Side-chain substitutions in a minibinder for ribosomal protein uL29

We start with a 77-residue minibinder of three helices, which has no reliably predicted position on its target. That target is the large ribosomal subunit protein uL29 from unclassified Elusimicrobiota.

Here is the target: MADKKKTPTQEKSTMAAVELGTELRQALEKRAKLEFQHQVTPLKNPLELRFLRREIARLKTHIRMKEAAK

And here is the starting design: GIADLPESQQATARRNNRRNSRIARRLARKIKREMGDMISPEMIEVVKALMRELLEAEGQAAIADHVIAAFEHTILN

The two are predicted to dock like this:
Amino acid sequence: MADKKKTPTQEKSTMAAVELGTELRQALEKRAKLEFQHQVTPLKNPLELRFLRREIARLKTHIRMKEAAK
Amino acid sequence: GIADLPESQQATARRNNRRNSRIARRLARKIKREMGDMISPEMIEVVKALMRELLEAEGQAAIADHVIAAFEHTILN
């Protein structure tokens, strides 16, 4: 069993707003690259784009929740 | 640009330019809808560099400036 609970686990609910913003920016950049590449040369595994879309939505939700809790 | 290519390549380059410019503008509009105020100059420059890299890797260097300009104009306006 992976026993990494005590390590620096980045649970989104505990991440600082700055870290969440950085993660979101990086995910959006990666998605932009993959979307352009997919249009030029179809990706072998388009599921990566689907995963990125979902991850981006989750990051946006966590950021809005932290801002609303202020 | 395209005019600097041999004549035998210019028609193909014009077709590629139109197709890739359309793709670039669509991408810019999607980014604007999804990111809104989170768009930064740094992000725009990263995407422009990636577009250039991909176009050059496919032998499309002659159209790169135009395609990137279409993206930039659309995402800024």

Every structure and outcome here is computed, with designs compared by an interface score and nothing measured at the bench. Each design is made from the running best and judged against it, and at first that means the starting sequence.

The first design carries R15K in helix 1. Without a settled pose, we cannot say what the arginine touches. The design is about level by the score. Trading one positive side chain for another leaves the placement just as uncertain, and we keep R15.

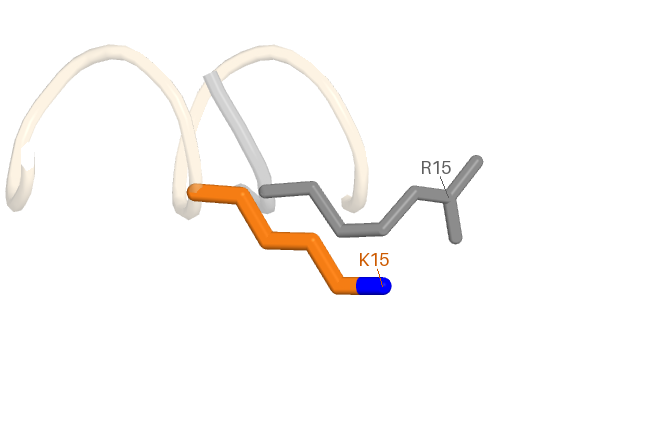
R15K, with no target residue near enough to draw; close-ups show the old side chain in gray, the new one in orange and target residues in blue. Each close-up shows one of several predicted models, with close polar atoms joined by dashes; a bond that most other predictions lack is treated as absent in the text.

The second design pairs M38F, in the loop after helix 1, with L55F in helix 2, again at positions with no assignable partners. It is inferior by the score. The binder still has no dependable pose, so contacts cannot explain the loss or pin it on either ring.

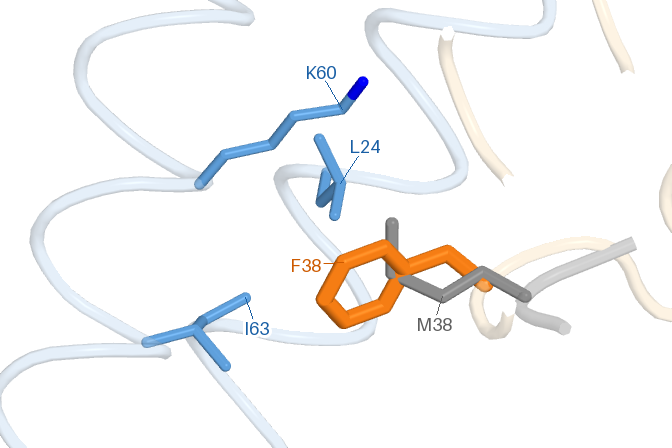
M38F in the binder, with target residues L24, K60 and I63.

Next come E34S in helix 1 and L50V in helix 2, on the same unplaced starting design. By the score, this is roughly a tie. A pose does emerge, in which S34 hydrogen-bonds to target R31 and makes a backbone hydrogen bond with target K60, while V50 rests against target E29 and K33. Those contacts bring no clear advantage, and neither substitution is kept.

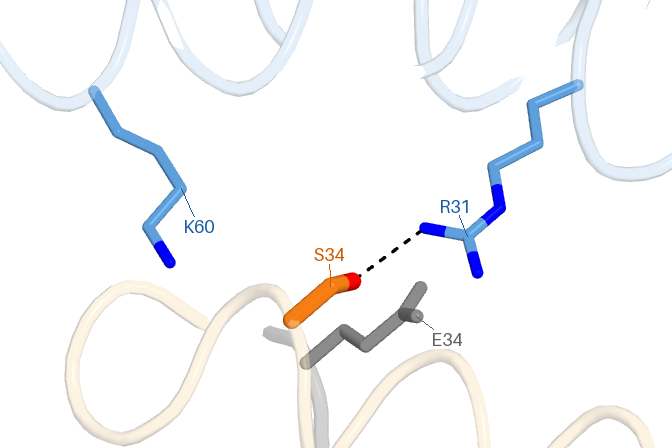
E34S, shown with target R31 and K60.

The fourth design removes a charge from the binder's helix 2 with E58Q and trims a side chain in its helix 3 with I63V. Neither original residue has a known partner. The score is essentially unchanged. The placement remains unresolved, and the starting design is still the running best.

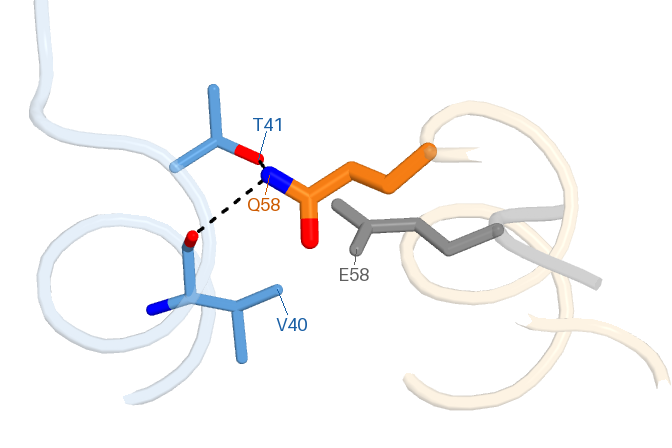
E58Q, shown with target V40 and T41.

Now take V46S, which replaces a small hydrophobic residue in helix 2, its contacts undefined, with one bearing a hydroxyl. This design is far superior by the score and becomes the running best. The binder now has a well-defined pose, with S46 hydrogen-bonded to target K33. Because the substitution comes alone, it earns the credit. The likely reason is that a polar group suits the charged surroundings of K33, where valine has no hydrogen bond to offer.

In this pose, binder helices 1 and 2 lie against the target helix that runs through A32, K33 and F36.

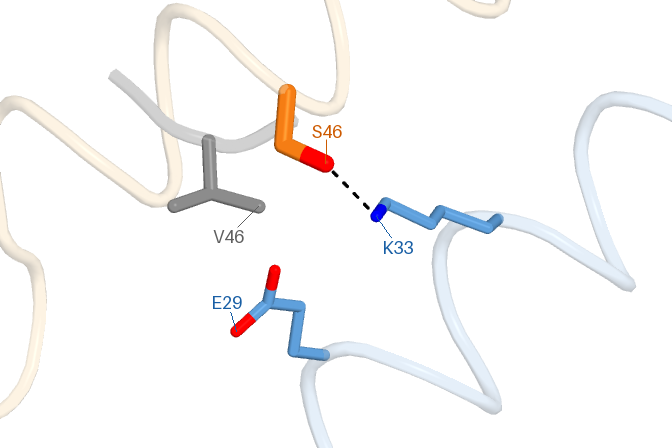
V46S, shown with target E29 and K33.

The sixth design adds M43H and L50Q in helix 2, where M43 lies against target E29 and L50 against target K33. It is far inferior by the score. H43 and Q50 keep those same partners, and binder E34 even gains a contact with target L28, so the contacts alone do not explain the drop. Perhaps one or both sites prefer a nonpolar group against the carbon stems of those charged side chains.

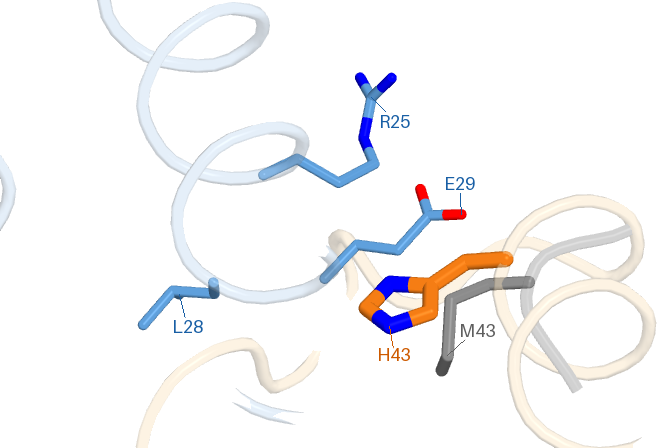
M43H, with R25, L28 and E29 of the target.

The seventh design combines K30I and S46W. In the running best, K30 forms a salt bridge with target E35 while sitting near the like charge of target R31, and S46 has its hydrogen bond to K33. The result is far inferior by the score, and the binder can no longer be placed reliably. Isoleucine cannot form the salt bridge, and tryptophan puts a rigid ring where the hydroxyl was. Either change, or both, could be responsible.

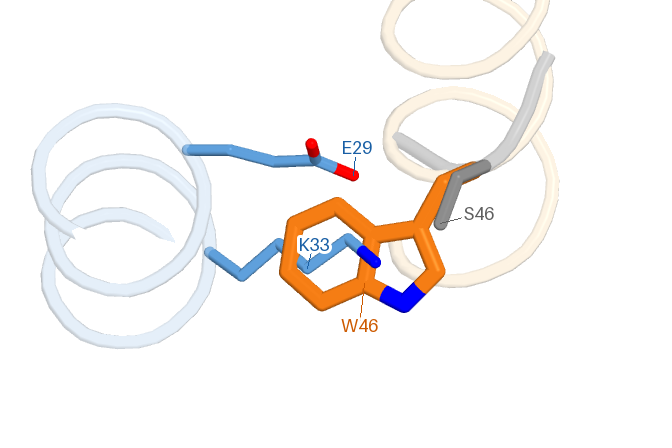
S46W, with the variant laid onto the earlier design's pose beside target E29 and K33.

In helix 1, we turn to N16K and L27H. N16 makes no lasting contact with the target, whereas L27 nestles against target A32 and F36. By the score, this design is inferior. K16 also stays out of steady contact, and H27 touches target E35 and F36 but leaves A32. That suggests the cost lies in losing leucine's hydrophobic fit, though the pair does not isolate it.

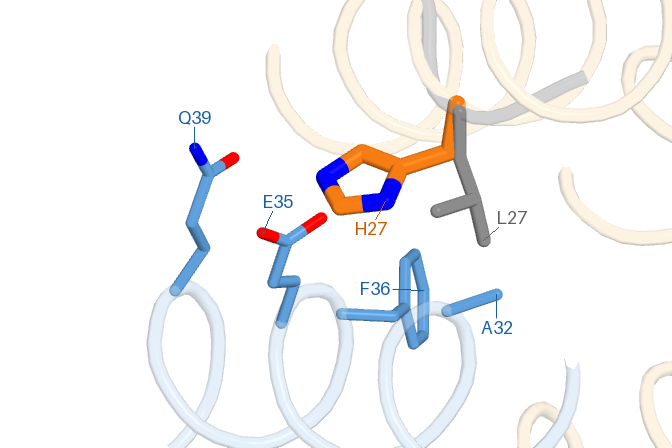
L27H, among target residues A32, E35, F36 and Q39.

The ninth design brings I31Y and V47W. Binder I31 sits on target A32, and V47 leans on target K33. The design proves far inferior by the score. Y31 still touches A32 and hydrogen-bonds to its backbone and to target E35, while W47 meets target E29 and A32. Meanwhile, binder L27 loses A32, and binder M35 loses target R25. The large rings plausibly displace their neighbours, at a cost the new hydrogen bonds do not repay.

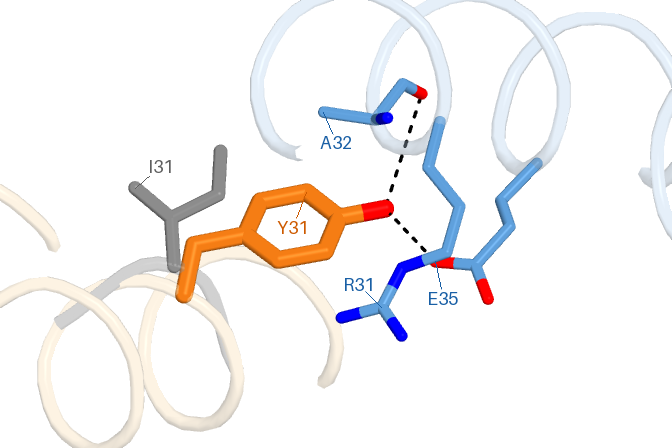
I31Y, shown with target R31, A32 and E35.

The tenth design changes the same two residues, the partners of target A32 and K33, through I31M and V47I. It is superior by the score, and both substitutions join S46 in the running best. M31 and I47 keep their respective partners. Elsewhere, binder E58 gains packing against target T41, and M35 loses its contact with R25. A modest reshaping of aliphatic side chains seems to refine the fit, although we cannot divide the credit between them.

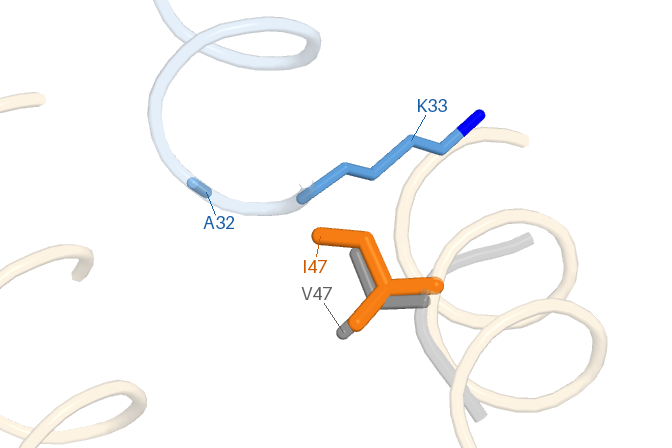
V47I, shown with target A32 and K33.

Now consider L55V in helix 2 with V67F in helix 3. L55 only grazes target V40, and V67 only brushes target F36. This design is far inferior by the score. F67 does rest against F36, but V55 has no steady contact with the target. Such light original contacts hardly account for so large a loss, and disturbed packing between the binder's own helices is one possibility.

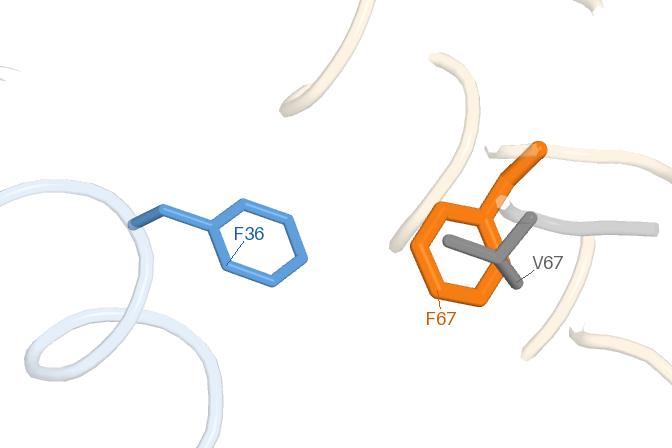
V67F, beside F36 of the target.

The twelfth design makes M31Y and M35W in helix 1, where the methionines touch target A32 and L28, respectively. By the score, it is far inferior. Y31 keeps A32 and adds packing and a hydrogen bond with target E35, while W35 spans L28 and A32. Around them the interface rearranges: binder M38 gains target L24, I47 moves from K33 to A32, L27 loses A32, and M43 loses E29. As in the ninth design, two large rings near A32 seem to crowd out existing contacts.

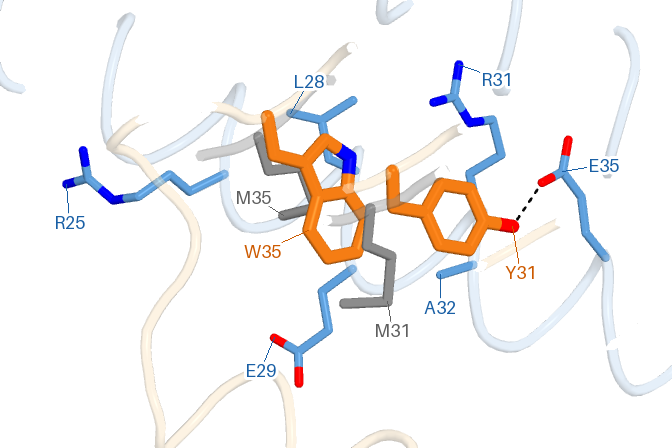
M35W and M31Y, with target R25, L28, E29, R31, A32 and E35.

Next we have E34D and I47R. E34 forms a salt bridge with target R31, and I47 lies along target K33. The design is far inferior by the score, and its placement becomes uncertain. Aspartate may be too short to hold the salt bridge, and arginine may be repelled by K33. Serine at position 34 was tolerated earlier, but in a different background, so that does not settle which matters here.

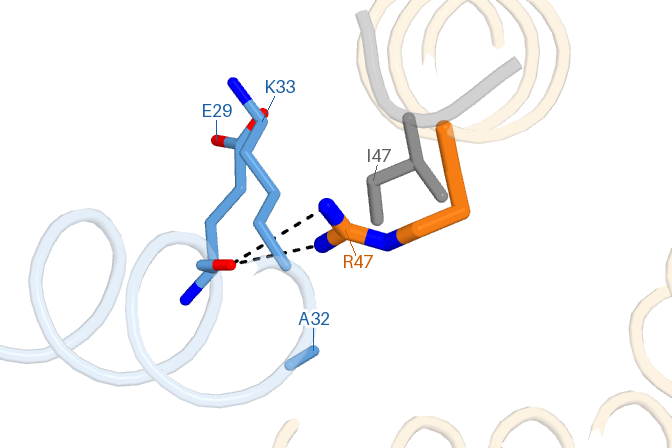
I47R, shown with target E29, A32 and K33.

The fourteenth design carries M51Q and L54M in helix 2. M51 touches target F36, and L54 reaches across target F36, Q37 and V40. It comes out about even by the score. Q51 retains F36, while M54 retains only Q37. These positions appear to allow some variation, unless the two effects cancel, and the running best stays as it is.

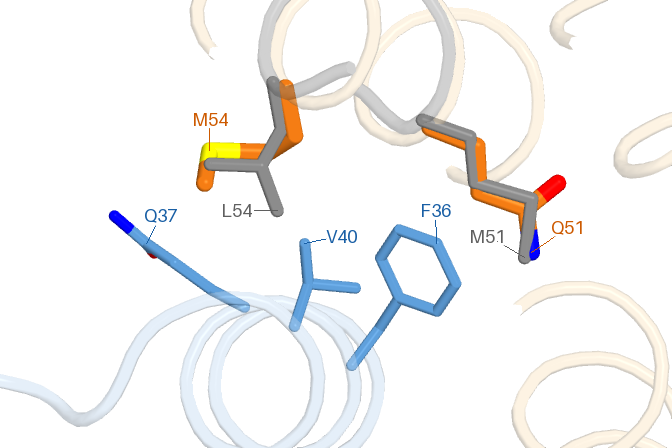
L54M and M51Q, with target F36, Q37 and V40.

The fifteenth design shortens two leucines, with L50A and L54T. L50 contacts target K33, and L54 covers that same patch of F36, Q37 and V40. This design is superior by the score, and we carry both substitutions forward. A50 and T54 keep the leucines' partners. Binder I47 gains target E29, and binder L55 and V67 both settle against F36, although E58 gives up a hydrogen bond to target T41. Together, the smaller side chains probably let the binder sit closer to the target helix.

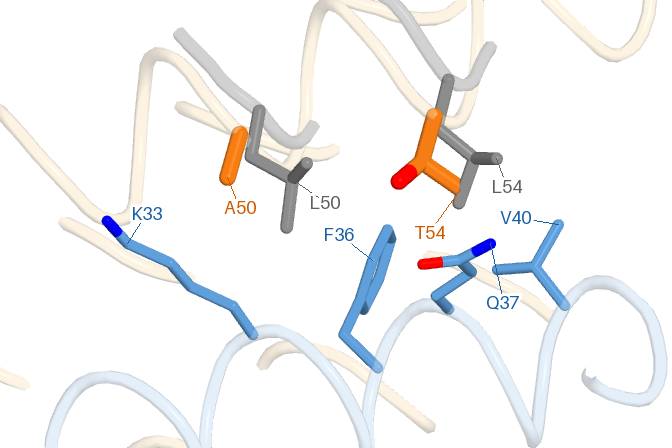
L54T and L50A, with target K33, F36, Q37 and V40.

Then comes A3E, in the loop at the binder's N-terminus, where alanine has no regular partner on the target. The design is level by the score. The glutamate finds no partner either, which probably explains why it matters so little, and A3 stays.

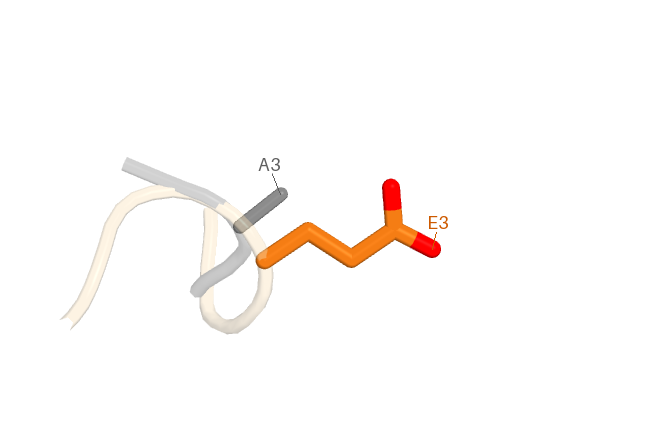
A3E, with no target residue near enough to draw.

The seventeenth design makes S46R. In the running best, S46 now hydrogen-bonds to both E29 and K33 of the target. By the score, the two designs are comparable, so serine stays. R46 lies against E29 and forms a salt bridge with it, but also brings its positive charge near K33, and the two effects may offset each other. Evidently this site can take a long side chain when it is flexible and polar.

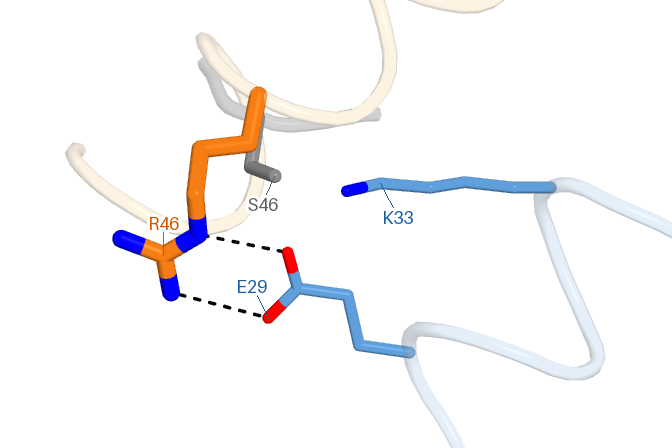
S46R, shown with target E29 and K33.

The best design overall is therefore the fifteenth, carrying I31M, V46S, V47I, L50A and L54T. It is far superior to the start by the score, and its interface is predicted with confidence.

Here is its sequence: GIADLPESQQATARRNNRRNSRIARRLARKMKREMGDMISPEMIESIKAAMRETLEAEGQAAIADHVIAAFEHTILN

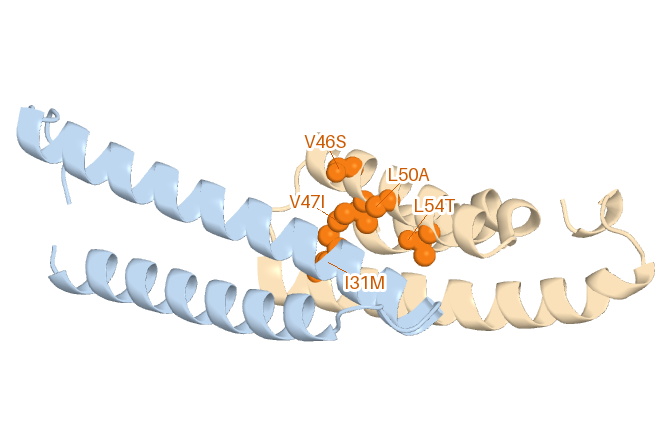
The whole final complex, with the target in pale blue, the binder in pale orange and the side chains that differ from the start as orange spheres.

So what does this target want? The predictions favor a binder that covers one target helix with moderately sized, mostly nonpolar side chains. Binder L27 and M31 cover target A32, M35 meets L28, and M38 meets L24 and R25. Binder M43, I47 and A50 follow target R25, E29 and K33. Further along, binder I23, M51, T54, L55 and V67 surround target F36, with T54 and L55 also reaching V40. Small residues at binder positions 50 and 54 are favored as a pair.

Beside that packing, the predictions favor polar partners for the target's charges. The clearest case is binder position 46, facing target E29 and K33, where serine is far superior to valine and arginine does about as well as serine. Binder K30 pairs with target E35, and binder E34 with target R31 and K60.

What the predictions disfavor comes from paired substitutions, so the blame is less certain. They argue against crowding target A32 with aromatic rings from binder positions 31, 35 and 47, against making positions 27, 43, 47 and 50 polar or charged, and against shrinking L55 while enlarging V67. An extra hydrogen bond is not expected to help if it comes at the expense of the surrounding packing.